The target is a C4-type zinc ribbon domain-containing protein from the FCB group.

Target sequence: MNKVMEKLISLHDLDVMISDLANKDISRQEKKLGLYPEAAVAELRKMRDQLASTIDRKHRDMYDRLAGHYGNAVVPVVNQRCSGCLTQLPTAFFASPDRNDQVVTCPSCGRFIYWCD

Starting nanobody, numbered sequentially along the chain: ELQLVESGGGLVQAGGSLTVSCAASGFTFSNSTVGWSRQAPGKERELVAYIDLFGGIAYEDTVKGRFTISRDNAKNTLYLQMNSLKPEDTAMYYCARFDFDYDFRWYWGQGTQVTVSG

A model of the two together, with the target as the first chain:
Amino acid sequence: MNKVMEKLISLHDLDVMISDLANKDISRQEKKLGLYPEAAVAELRKMRDQLASTIDRKHRDMYDRLAGHYGNAVVPVVNQRCSGCLTQLPTAFFASPDRNDQVVTCPSCGRFIYWCD
Amino acid sequence: ELQLVESGGGLVQAGGSLTVSCAASGFTFSNSTVGWSRQAPGKERELVAYIDLFGGIAYEDTVKGRFTISRDNAKNTLYLQMNSLKPEDTAMYYCARFDFDYDFRWYWGQGTQVTVSG
């Protein structure tokens, strides 16, 4: 898989983890034990910022625009469809054995797309 | 002001070749997703080929191997080289740009007619 694409997928995974943890309801037991998510969220944001700094500005800016518009920027292709907008992709994307060797975007929604092999 | 101006269309015999061009202005051409769509009489507009802003290229299945999309960032010009033309390639060909700033959709120019006879 393309190294920039790997970083974008990892950035997406961190953003999902940050969002899930920041919005998580914590139990009464967790509160009594001082297990608040704020420190974990801060550490994840530090990791996220470090990863983002290794991604060139062009890819990082586009990721931020897509995430801001859609709520996500990077999605897998499932059953020949972009899993973000559900549009069927051109067959040409699926015929190439090196389809994950480059950064590719969905022609319908513009999100970064990748194939799980 | 965003402008996409197509040229180079015309009448071509089946099996022939033609290159259409698009002069682009009003946006940063080198940092854009651009492509070609076409609309035949009585049919819906379809995306034929595109170059995303990262250099990824894709083709619609029926033109793959016959058409080549390219761009010259120094001239702000997009090209579509069409070879082995068939009568079913007859359509109005539109230069297109995907908007990442406002509504995340394709915008098209006025088009150039390509007619394949024989």

All structures and changes in binding described here are computational predictions, not laboratory measurements.

The first variant changes the nanobody from Y to E at position 50, F to I at position 100 and D to Q at position 101, and is predicted to be very harmful. In the starting design, Y50 in CDR2 lies against target F93 and P107 and hydrogen-bonds to the backbone of target T105. In CDR3, F100 covers target M62, L66 and G110, while D101 forms a salt bridge with target R65. The variant cannot be placed reliably, so its own contacts are unknown. The starting design remains the template, the sequence on which the next variant is built.

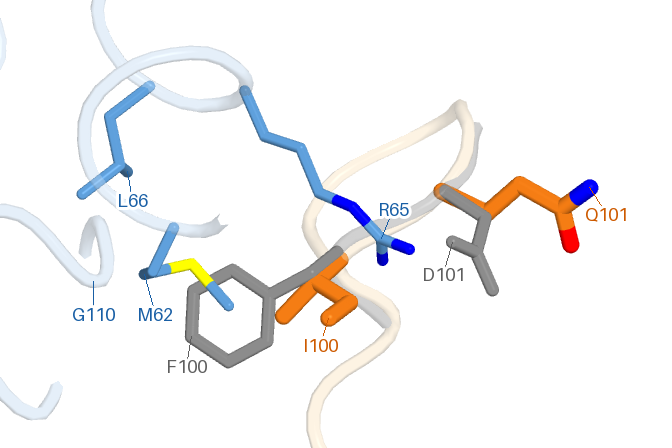
F to I at position 100 and D to Q at position 101, overlaid on the template's pose near target M62, R65 and L66, with old side chains gray, new ones orange and target residues blue. These views use one predicted model apiece and draw its polar contacts as dashes; the text counts only contacts that most of the models share.

Substituting S to A at position 30 is predicted to be harmless. This CDR1 serine only grazes target K58, so little seems lost when alanine makes no lasting contact. With nothing gained, the template is kept.

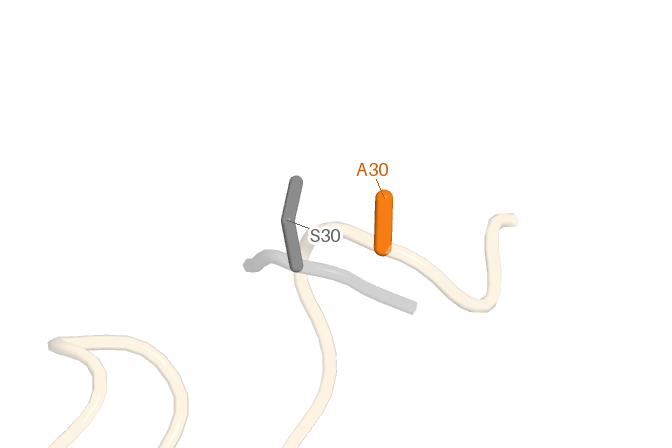
S to A at position 30, with no target residue near enough to show.

Together, L to Q at position 53, F to L at position 54 and F to S at position 104 are predicted to destabilize the complex greatly. In the template, L53 and F54 both rest on target K58 and M62, and F104 meets target L66, H69 and Y70. No dependable pose emerges, but stripping nonpolar surface from both CDR2 and CDR3 is a plausible cause.

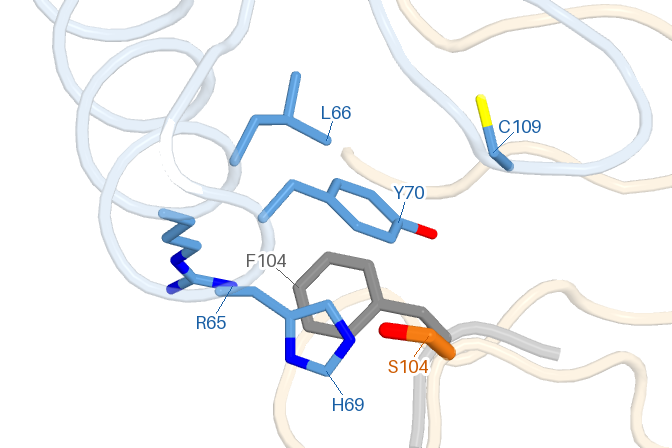
F to S at position 104, overlaid on the template's pose beside target L66, H69 and Y70.

A variant with G to S at position 56 and F to R at position 100 is predicted to be harmful. S56 gains a hydrogen bond to target Q102, but R100 keeps only target M62, losing L66 and G110. A charged side chain probably suits this largely nonpolar patch poorly.

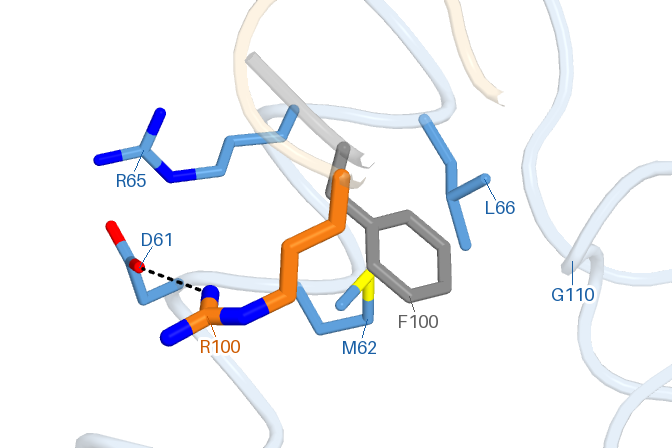
F to R at position 100, near target M62, R65, L66 and G110.

For D to S at position 52, F to L at position 98 and W to K at position 106, the prediction is severe destabilization. The template's F98 lies along target S108, C109 and G110, its W106 hydrogen-bonds to the backbone of target P107, and its D52 brushes target V103 and T105. All three face the same target loop, but the variant's pose is too uncertain to show which loss matters.

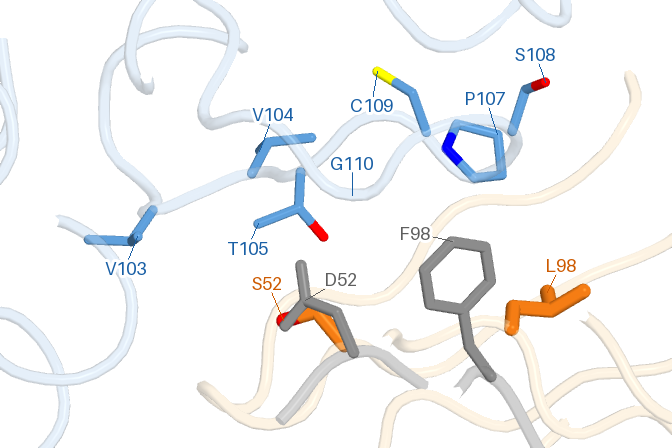
F to L at position 98 and D to S at position 52, near target T105, S108, C109 and G110.

Pairing S to E at position 30 with F to L at position 54 is predicted to be harmful. E30, like the serine, only skims target K58. L54 retains target K58 and H59 and picks up V103, but gives up M62 and F112, which suggests that the larger aromatic ring fills this site better.

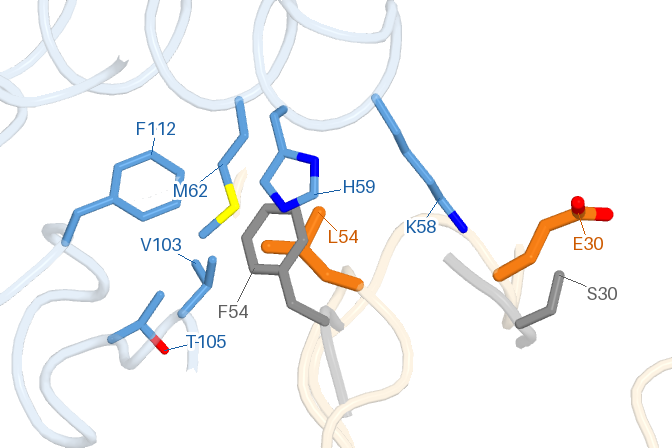
F to L at position 54 and S to E at position 30, near target K58, H59, M62 and F112.

The substitution G to Q at position 56 is predicted to be helpful. Glycine, having no side chain, scarcely reaches target Q102, whereas glutamine rests against it. The added contact from CDR2 probably accounts for the gain, and this variant becomes the template.

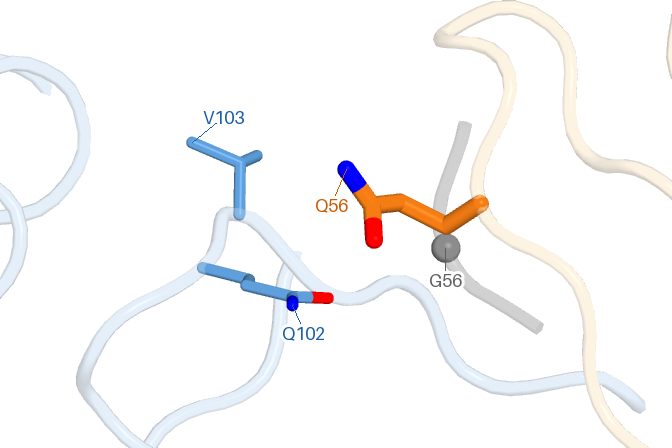
G to Q at position 56, beside target Q102 and V103.

Changing F to Y at position 98, F to D at position 100 and F to L at position 104 is predicted to be highly destabilizing. The template's three CDR3 rings span the target helix from M62 to Y70 and the loop from S108 to G110. The variant has no trustworthy pose, though placing aspartate against target M62 is one likely cost.

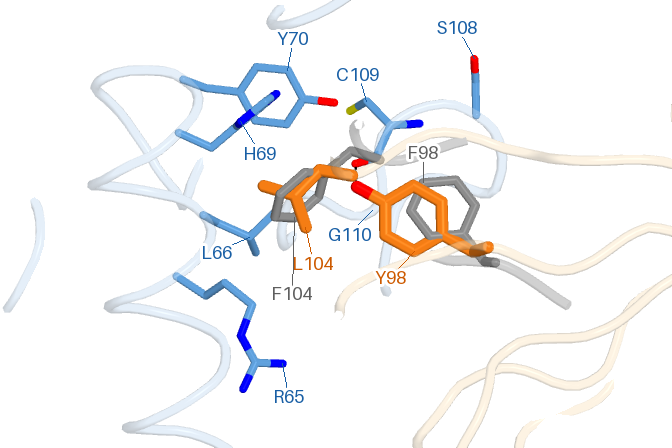
F to L at position 104 and F to Y at position 98, near target L66, H69, Y70 and C109.

The combination of T to N at position 33, Q to A at position 56 and A to L at position 58 is predicted to stabilize the complex. N33 hydrogen-bonds to target T105, where threonine made no lasting contact, and binder D52 now bonds to T105 too. A56 sits on target V104 rather than Q102. Binder L58 keeps alanine's contact with target F93 and extends to P90 and P107, nonpolar rings that suit leucine. No single substitution can be credited, and all three enter the template.

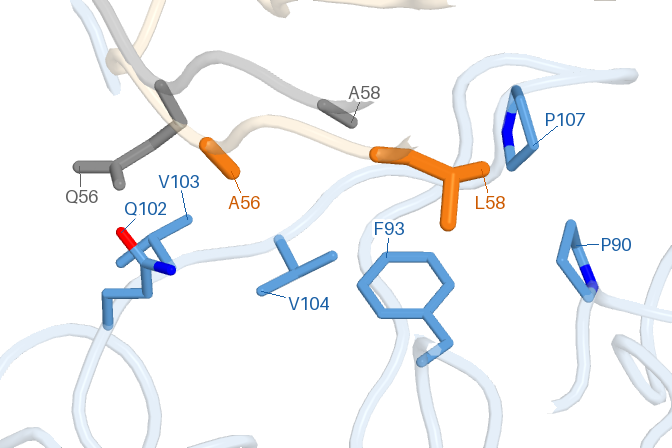
A to L at position 58 and Q to A at position 56, near target P90, F93, V104 and P107.

With A to E at position 56 and F to L at position 100, the complex is predicted to be much less stable. E56 trades target V104 for Q102, and L100 holds target M62 but not L66 or G110. The hydrogen bonds from binder N33 and D52 to target T105 also vanish, so the disturbance appears to spread beyond the substituted sites.

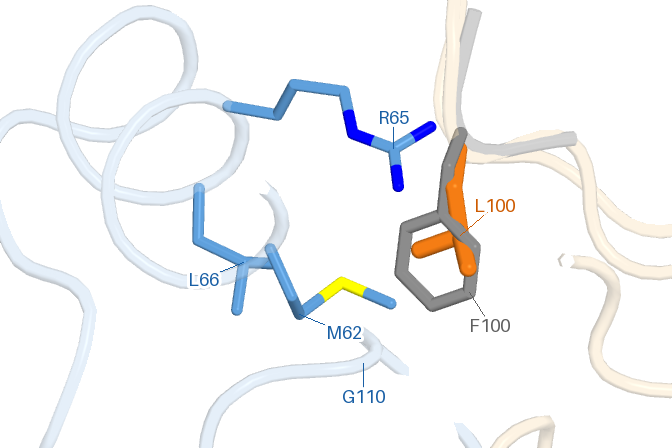
F to L at position 100, near target M62, R65, L66 and G110.

On its own, F to N at position 104 is predicted to be very harmful. The phenylalanine lies across target R65, L66, H69 and Y70, while asparagine offers only a hydrogen bond to Y70. Binder L58 also slips off target P90 and P107. A small polar group apparently cannot replace broad packing against this helix.

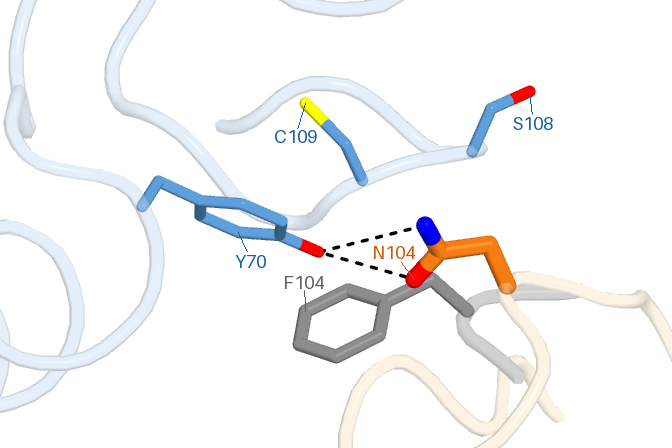
F to N at position 104, with the template overlaid on the variant's pose near target Y70, S108 and C109.

A variant carrying Y to W at position 50, L to Y at position 53 and F to M at position 104 is predicted to destabilize the complex. M104 meets the same helix residues as phenylalanine, and Y53 keeps target K58 while adding M62. W50 still touches target P107 but loses tyrosine's hydrogen bonds to target T105, and binder N33 loses its bond there too. These polar losses may outweigh the added packing.

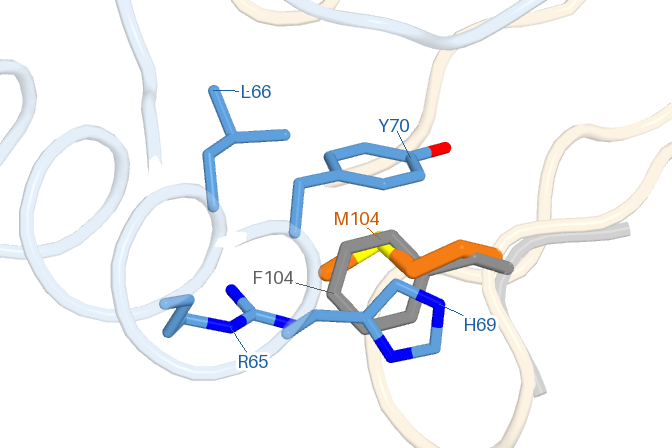
F to M at position 104, against target R65, L66, H69 and Y70.

Introducing Y to Q at position 50, F to L at position 100 and F to S at position 104 is predicted to do substantial harm. Q50 hardly reaches target T105 and P107, and S104 makes no persistent contact. L100 shifts onto the helix patch that binder F104 occupied, leaving target M62 and G110. One leucine seems unable to do the work of two rings.

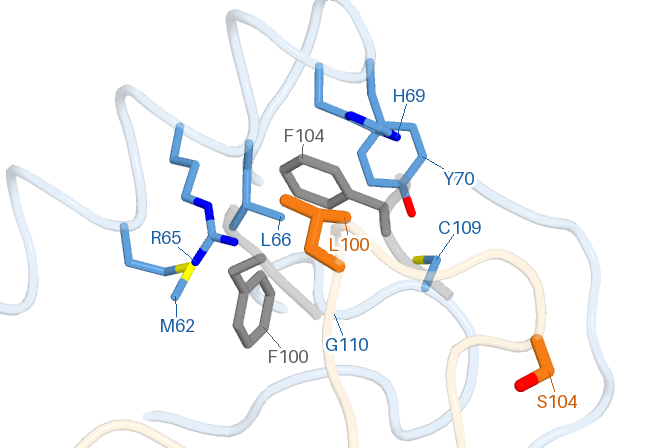
F to L at position 100 and F to S at position 104, near target M62, L66, H69 and Y70.

In CDR1, N to D at position 31 with V to M at position 34 is predicted to be helpful. Asparagine only brushes target K58, but the negatively charged aspartate forms a salt bridge with it. M34, like valine, has no sustained target contact. The salt bridge is the likelier explanation, although it is not tested alone and a few contacts lapse, including the bond from binder N33 to target T105. Both substitutions join the template.

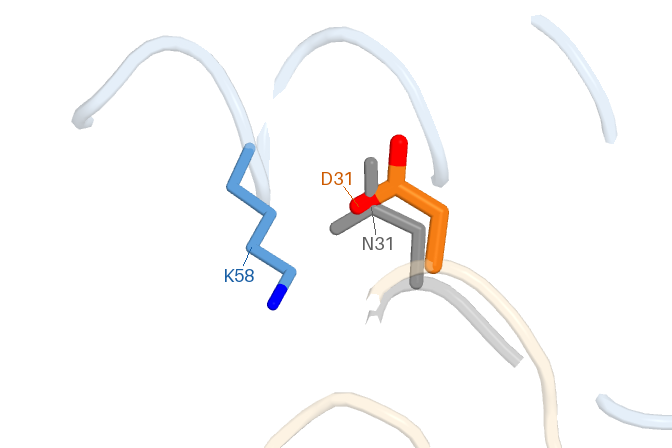
N to D at position 31, beside target K58.

The charge reversal R to E at position 105 is predicted to be harmless. Neither side chain at this CDR3 position engages the target steadily, and the template keeps arginine.

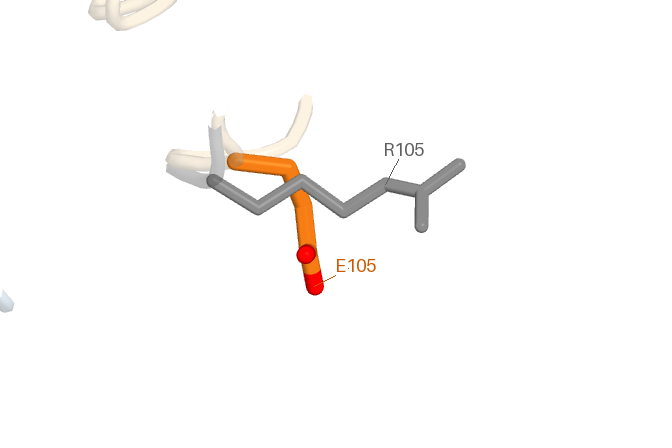
R to E at position 105, with no target residue within drawing range.

Making N to D at position 33, M to V at position 34 and L to I at position 53 is predicted to be harmful. I53 preserves leucine's contacts with target K58 and M62, and V34 stays out of the interface. D33 only grazes target T105, while binder D52 loses its packing and backbone hydrogen bond there. A second carboxylate near T105 may unsettle D52, though the other substitutions could contribute.

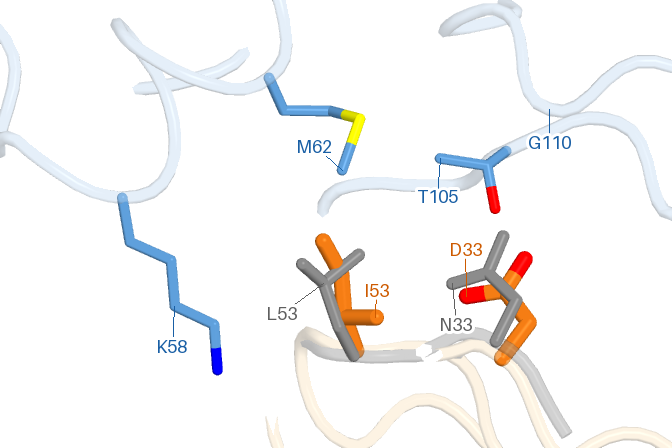
L to I at position 53 and N to D at position 33, near target K58, M62, T105 and G110.

Changing F to L at position 29 is predicted to leave stability about the same. Neither residue at this CDR1 position makes lasting contact with the target, and the substitution is not carried forward.

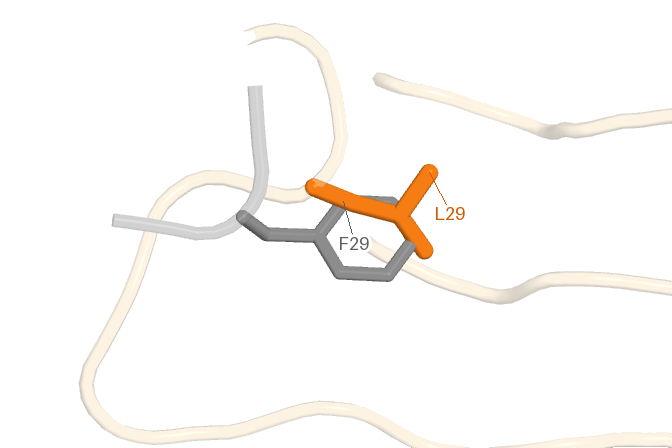
F to L at position 29, with no target residue close enough to appear.

The best design differs from the start by N to D at position 31, T to N at position 33, V to M at position 34, G to A at position 56 and A to L at position 58. It is predicted to form a far more stable complex, with moderate confidence in the modelled interface.

Its sequence is: ELQLVESGGGLVQAGGSLTVSCAASGFTFSDSNMGWSRQAPGKERELVAYIDLFGAILYEDTVKGRFTISRDNAKNTLYLQMNSLKPEDTAMYYCARFDFDYDFRWYWGQGTQVTVSG

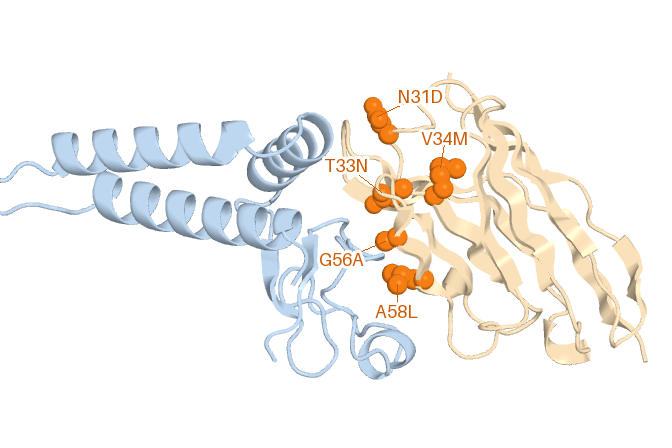
The whole final complex, with the target pale blue, the binder pale orange and side chains that differ from the start as orange spheres.

Against this target, the predictions favor aromatic binder residues along the helix: F54 on target K58, H59 and M62, F100 on target M62 and L66, and F104 on target R65, L66, H69 and Y70. The evidence is most direct for F104, since the others change only in combination. Acidic D31 and D101 complement target K58 and R65.

Toward the target's loops, the predictions favor hydrogen bonds from binder Y50 and D52 to target T105, and a leucine at position 58 reaching target F93 and P107. Position 56 benefits from a side chain, with neutral glutamine or alanine present in the improved variants. Binder F98 and W106 hold target C109 and P107, and framework D61 bonds to target T91 and A92. The changes to avoid are smaller or more polar replacements for the interface aromatics, and those that disturb the hydrogen bonds around target T105.